Researcher: The target is the preprotein translocase subunit TatB from a Nitrososphaerota archaeon: MSKEIEISNEEITELETNSSSIDMEGEVCPYPQIIAREELKKIEPGGIVIIKTDHVMATKAVPQSVIEEISKYGIWKSGAGQYKIVLWKKSK

The starting nanobody is: QLQLVESGGGLVQAGGSLRLSCTASGSVKFMGWFRQGPGKEREFVAYINWDGGSTYYADSVKGRFTISRDNAKNTLYLQMNSLKSEDTAVYYCAAHTAGKHPKRVWGKGTRVTVSS

Predicted structure:
């Protein structure tokens, strides 16, 4: 089953207000995947990591690289080629 | 304003070694090394977690390069052994600013040239 969920414009605004958001625009693979993994280790169970990217391939590669550590994820897409990858750390 | 200063580049014969240093002027997150060879895209080289527990290397440098850090000096190192002509590049230190919304900062780079 897919762990991907839809994220609205209102939801992404609220999520960024309450969570760390890491700017990875211009970054090349595998660096965003490494950073996502390391940040997930540091946050509390049930916490959230947000990765900002301008590379569409990262929206697939990042969640897959940490799929066993997250309960779900969401991809928010702007109309200008920017993406935000929201990762929810498993509760237990 | 956060600044990253690299040093240690130079000309070296194949099979030789160099040690690069990068000193940050303030608090940073996610420090690592990247490089850009002639006519190529910038590529990831190595990363080390600030707690010292995790290191990551590009496949092309595994077993030859070692990343390390000295938190007291706010300095990142890259020990490069068994250098090959393919390692010729400008090497960049990179980090993110500390805080809730970390942002990328690049150093100006240090050139490494590996001759045959």

Modeller: All the structures and binding outcomes here are computational estimates, and none has been measured.

Researcher: Numbering each chain sequentially, what does the binder change R104->Y do?

Modeller: R104 forms a salt bridge with target E27 and rests against target Y31. Tyrosine is predicted to be damaging, so arginine stays. There is no reliable model of this complex, but a bulky ring may be a poor partner for the acidic E27.

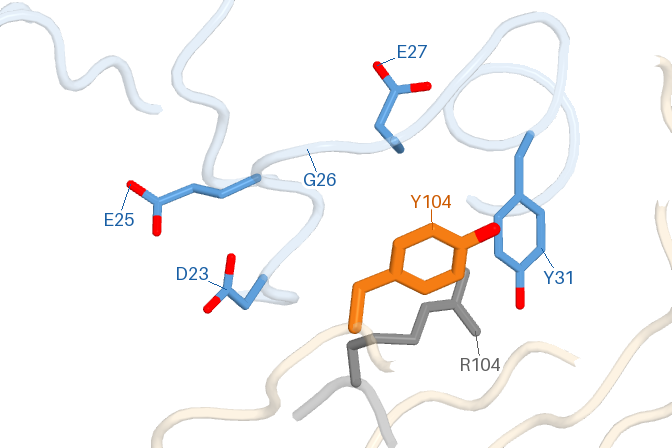
R104->Y near target E27 and Y31, with the old side chain gray, the new one orange and target residues blue. Dashes in these pictures mark polar contacts in a single prediction; the discussion ignores those that don't recur across predictions.

Researcher: What about P102->L?

Modeller: Binder P102 touches target I22 and makes a main-chain hydrogen bond with target D23. The change is predicted to be tolerated, with no gain, and is not kept. Leucine retains both contacts and adds a backbone bond to target S21, which apparently counts for little by itself.

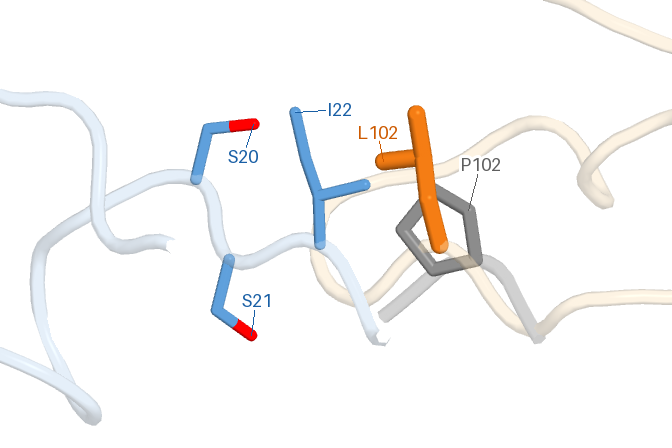
P102->L beside target S20, S21 and I22.

Researcher: And Y47->F together with H96->W?

Modeller: Binder Y47 lies across target Y31, I34, I35 and E38, while binder H96 hydrogen-bonds to the backbone of target D23 and touches M24. This pair is predicted to be damaging and is dropped. The binder cannot be placed with confidence, and either the lost hydroxyl or the larger ring could be responsible.

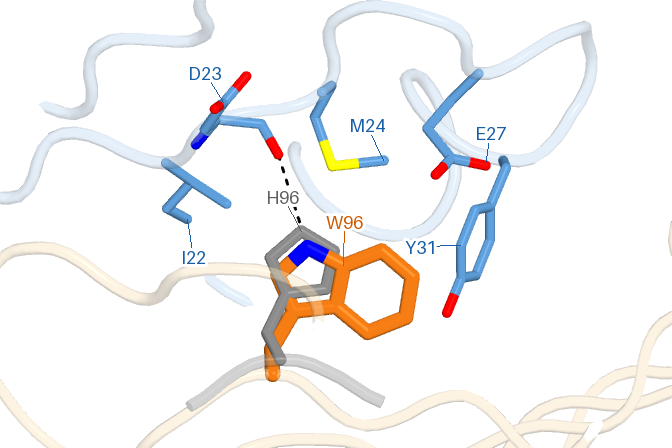
H96->W near target I22, D23 and M24.

Researcher: How does F30->M fare?

Modeller: Binder F30 sits against target I22, I35 and E39, and its backbone hydrogen-bonds to target Y31. Methionine is predicted to be tolerated but no better, so the starting design stands. Its contacts are uncertain, though one hydrophobic side chain may simply substitute for another.

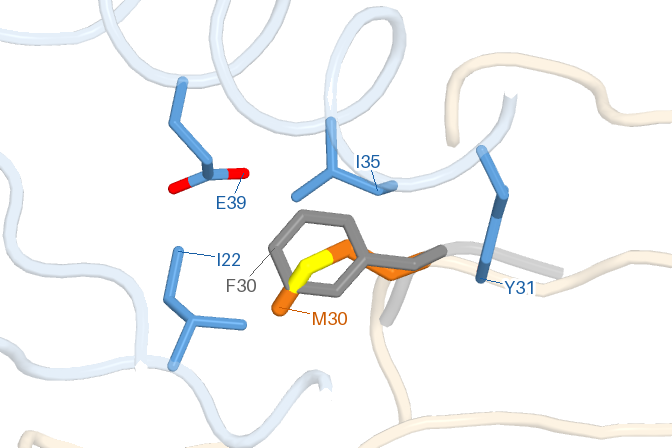
F30->M among target I22, Y31, I35 and E39.

Researcher: Suppose F30->Y is combined with P102->L.

Modeller: Both original residues touch target I22, with F30 also reaching I35 and E39. The combination is predicted to be advantageous and becomes the best design so far. Y30 lies against target I35 and E38 and hydrogen-bonds to E39, while L102 pairs its backbone with target S21 and D23. Since leucine alone makes no difference, the gain probably involves the tyrosine, alone or in concert with it.

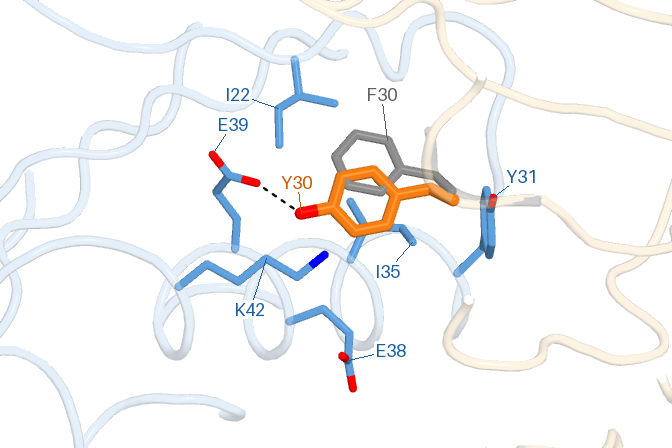
F30->Y with target I35, E38 and E39.

Researcher: From that design, what does G32->L do?

Modeller: Binder G32 only grazes target Y31. Leucine is predicted to be tolerated without benefit, so glycine remains. L32 does press against Y31, but binder F44 and Y47 lose their contacts with that ring, suggesting that it merely trades one source of packing for another.

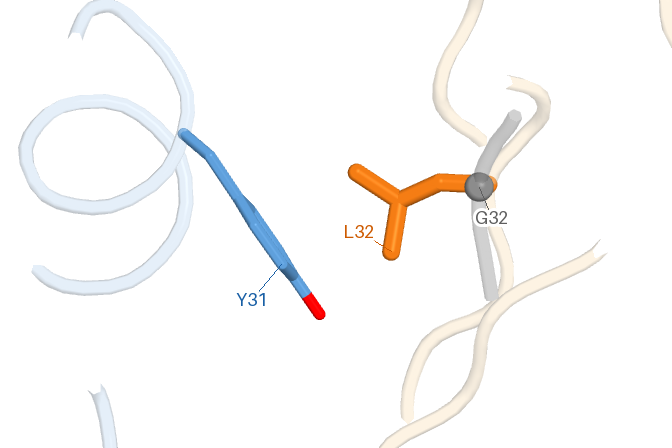
G32->L beside target Y31.

Researcher: What happens with L102->Y?

Modeller: Binder L102 touches target I22, between its backbone bonds to S21 and D23. Tyrosine is predicted to be damaging and is set aside. No dependable structure emerges, but a rigid ring may fit badly where the two backbones run so close.

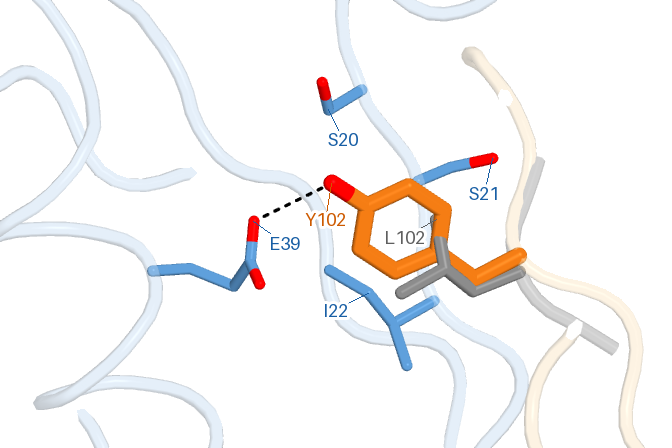
L102->Y near target S21, I22 and E39.

Researcher: And a candidate with both Y30->F and Y47->M?

Modeller: Binder Y30 hydrogen-bonds to target E39, and binder Y47 covers target Y31, I34, I35 and E38. Together the changes are predicted to be neutral, and neither is carried forward. F30 touches I35, E38 and E39 without hydrogen bonds, and M47 keeps Y31, I34 and I35. The bond to E39 thus seems dispensable here, unless methionine is compensating for its loss.

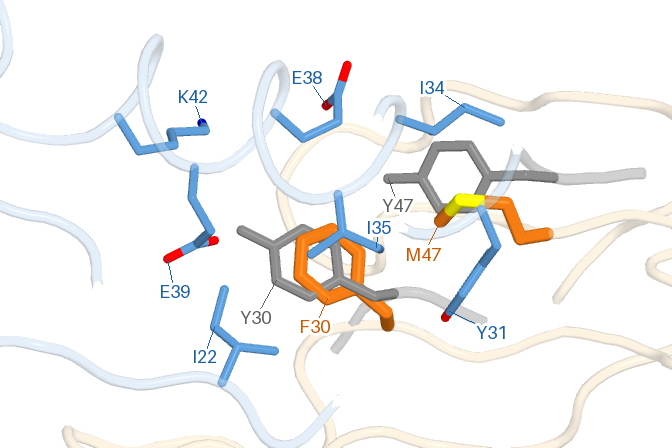
Y30->F and Y47->M along target Y31, I34, I35, E38 and E39.

Researcher: What about H101->Y?

Modeller: Binder H101 makes a hydrogen bond to target S21. Replacing it is predicted to be damaging, so histidine stays. The new geometry is unresolved, but the longer tyrosine may be unable to reproduce that bond.

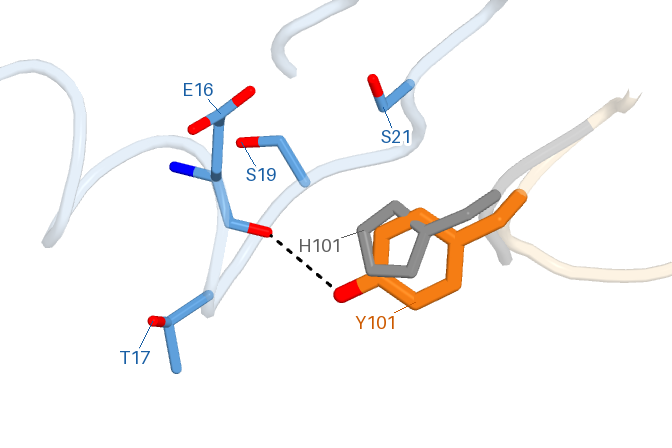
H101->Y near target E16, T17, S19 and S21.

Researcher: How does R104->S compare?

Modeller: In the best design so far, R104 lies against target E27 and forms a salt bridge with it. Serine is predicted to be tolerated, though it brings no improvement and is not adopted. It hydrogen-bonds to E27, and elsewhere binder K29 comes to touch target K42. A small polar partner for E27 appears to serve about as well as a charged one.

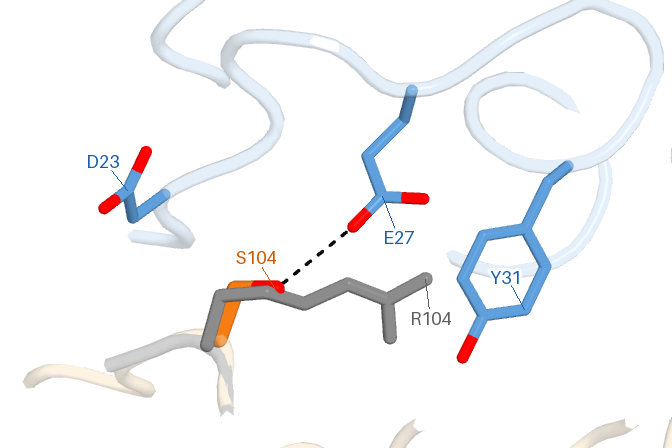
R104->S with target D23, E27 and Y31.

Researcher: And H101->N?

Modeller: This again replaces the histidine bonded to target S21. Asparagine is predicted to be severely damaging and is rejected. There is no trustworthy model to inspect, but with tyrosine also losing, hydrogen-bonding ability alone seems insufficient. Histidine's particular shape and reach may matter.

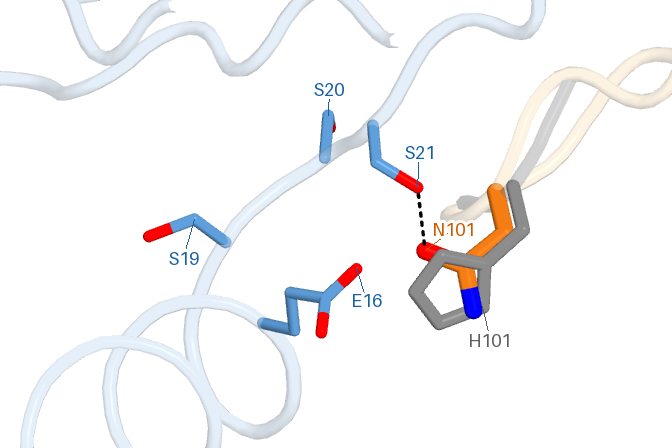
H101->N near target S19, S20 and S21.

Researcher: What does L102->F give?

Modeller: The leucine leans on target I22 beside the paired backbones. Phenylalanine is predicted to be damaging, so leucine is retained. Its placement is uncertain, but since it has no hydroxyl, the ring is the likely problem for tyrosine too.

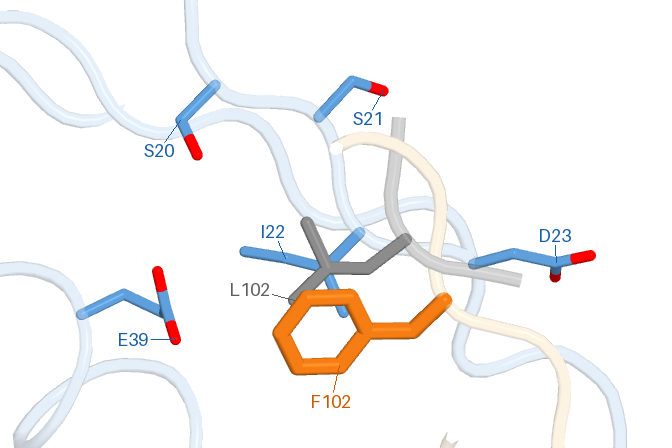
L102->F beside target S21, I22 and D23.

Researcher: What about G32->A?

Modeller: With no side chain, binder G32 hardly reaches target Y31. Alanine is predicted to be advantageous, making this the best design so far. Its methyl group meets Y31, and binder F44 and Y47 keep their contacts, so it probably fills a gap too small for leucine. A close approach between the like charges of binder K103 and target K52 also disappears.

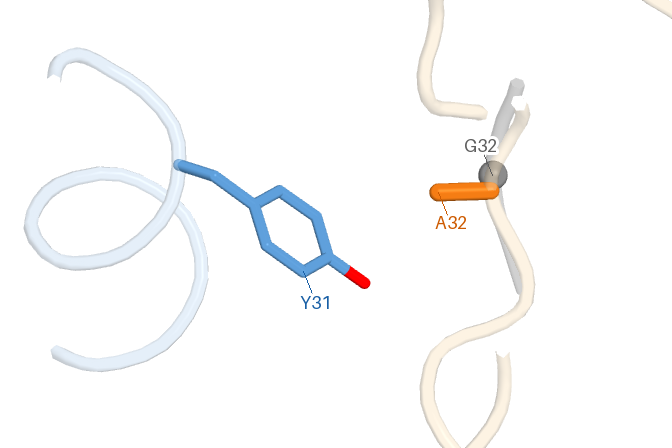
G32->A beside target Y31.

Researcher: With that alanine in place, how does L102->W do?

Modeller: L102 still touches target I22 and bonds to the backbone of S21 and D23. The prediction is that tryptophan is severely damaging, and it is discarded. Its contacts cannot be assigned, but the largest ring giving the largest loss at this position is consistent with limited room.

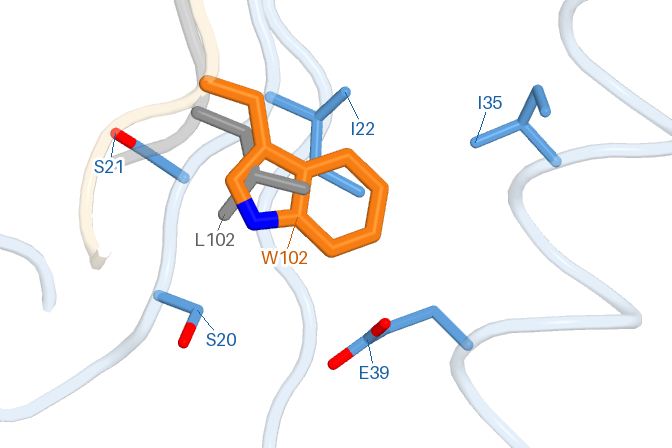
L102->W near target S21, I22, I35 and E39.

Researcher: And Y30->S?

Modeller: Binder Y30 now lies along target I35, E38 and E39, hydrogen-bonding to both the side chain and backbone of E39. Serine is predicted to be damaging, so tyrosine stays. S30 just brushes I35, and binder K29 loses its salt bridge to E39. New bonds from binder S54 and Y56 to target E38 do not make up for it, so position 30 probably needs bulk to reach the helix.

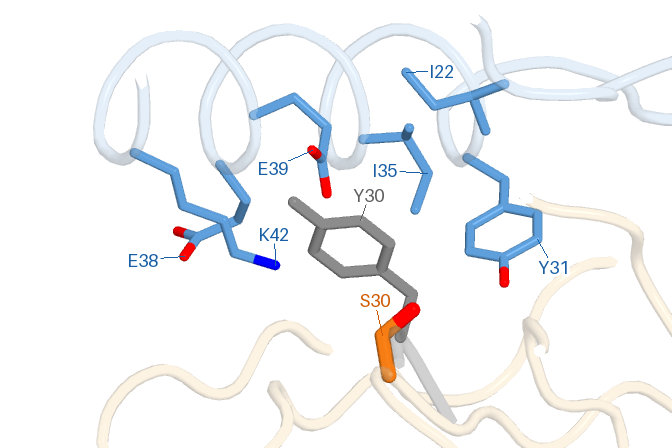
Y30->S with target I35, E38 and E39.

Researcher: What happens with Y56->D?

Modeller: Binder Y56 rests on target I34. This candidate is predicted to be damaging and goes no further. Aspartate still touches I34, and binder K103 is again close to target K52. Plausibly, a small charged group covers the isoleucine poorly and is unwelcome near target E38.

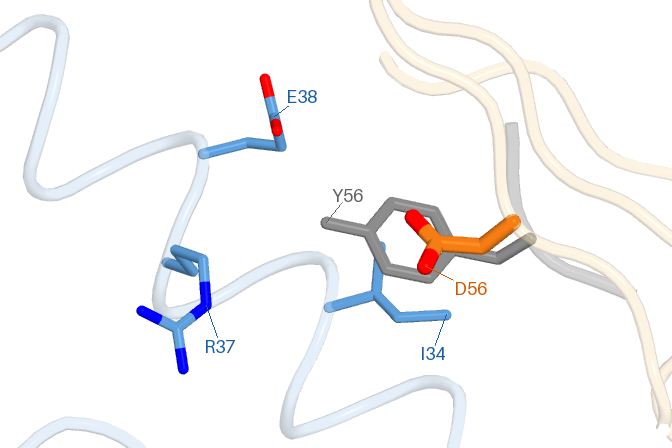
Y56->D near target I34, R37 and E38.

Researcher: How about L102->M?

Modeller: Leucine has its contact with target I22 and backbone bonds to S21 and D23. Methionine is predicted to be advantageous and joins the best design so far. It has the same contacts, so they do not explain the gain, although a flexible, unbranched chain may settle more easily against I22.

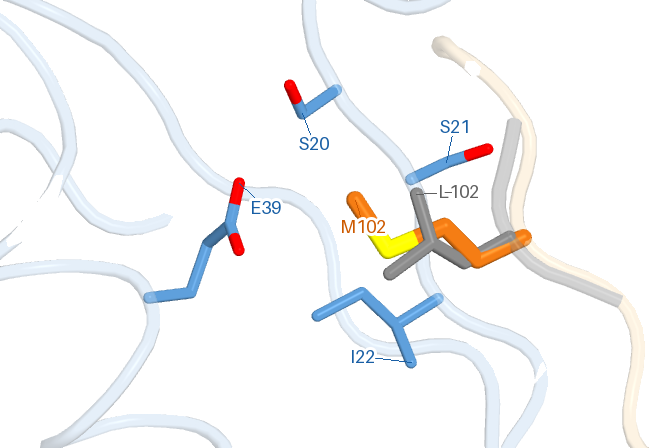
L102->M beside target S20, S21 and I22.

Researcher: And K29->R?

Modeller: Binder K29 forms a salt bridge with target E39 while sitting near the positive target K42. The change is predicted to be advantageous and is kept. Arginine has the same two neighbours, and the backbone of binder Y30 loses its bond to target Y31. The contacts offer no clear explanation, though the broader charged group may engage E39 better.

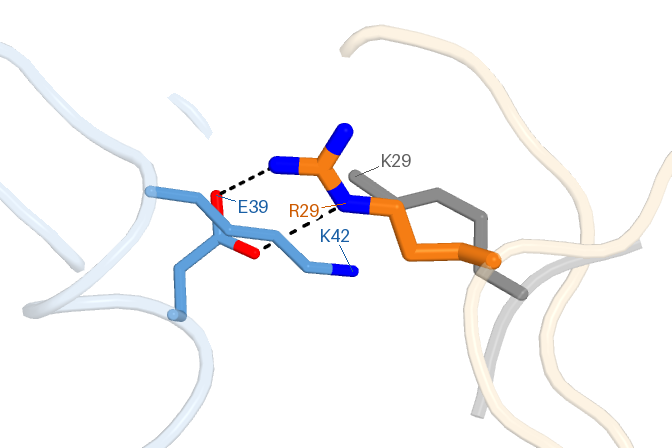
K29->R with target E39 and K42.

Researcher: Which design ranks highest overall?

Modeller: The one carrying K29->R, F30->Y, G32->A and P102->M, which is predicted to bind far better than the start, with a confidently modelled interface. Its sequence is: QLQLVESGGGLVQAGGSLRLSCTASGSVRYMAWFRQGPGKEREFVAYINWDGGSTYYADSVKGRFTISRDNAKNTLYLQMNSLKSEDTAVYYCAAHTAGKHMKRVWGKGTRVTVSS

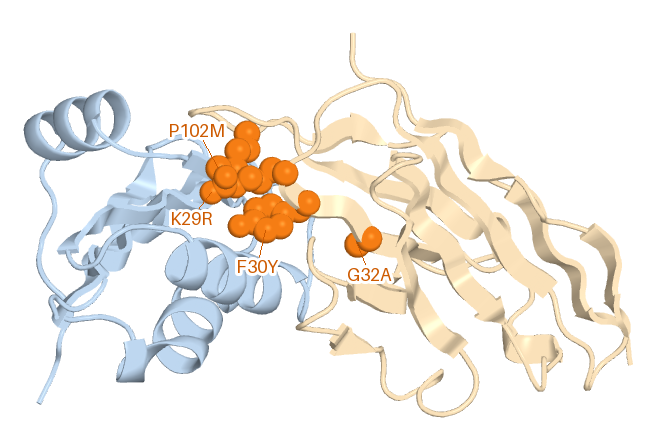
The whole final complex, with the target pale blue, the binder pale orange and side chains that differ from the start as orange spheres.

Researcher: What does this target want from a binder?

Modeller: Along the target strand from S21 to D23, the predictions favor backbone pairing through binder positions 100 and 102, supported by hydrogen bonds from H96 and H101. Position 101 does best with histidine, and 102 with a non-aromatic hydrophobic residue, especially methionine.

On the target helix, they favor covering Y31, I34 and I35 with binder F34, F44, Y47 and Y56, plus a small alanine at 32. Target E39 is best met by arginine at 29 and a large residue such as tyrosine at 30, while target E27 accepts either arginine or serine at 104.

They argue against aromatic rings at 102, tyrosine or asparagine at 101, tyrosine at 104, serine at 30, aspartate at 56, and the pairing of Y47->F with H96->W.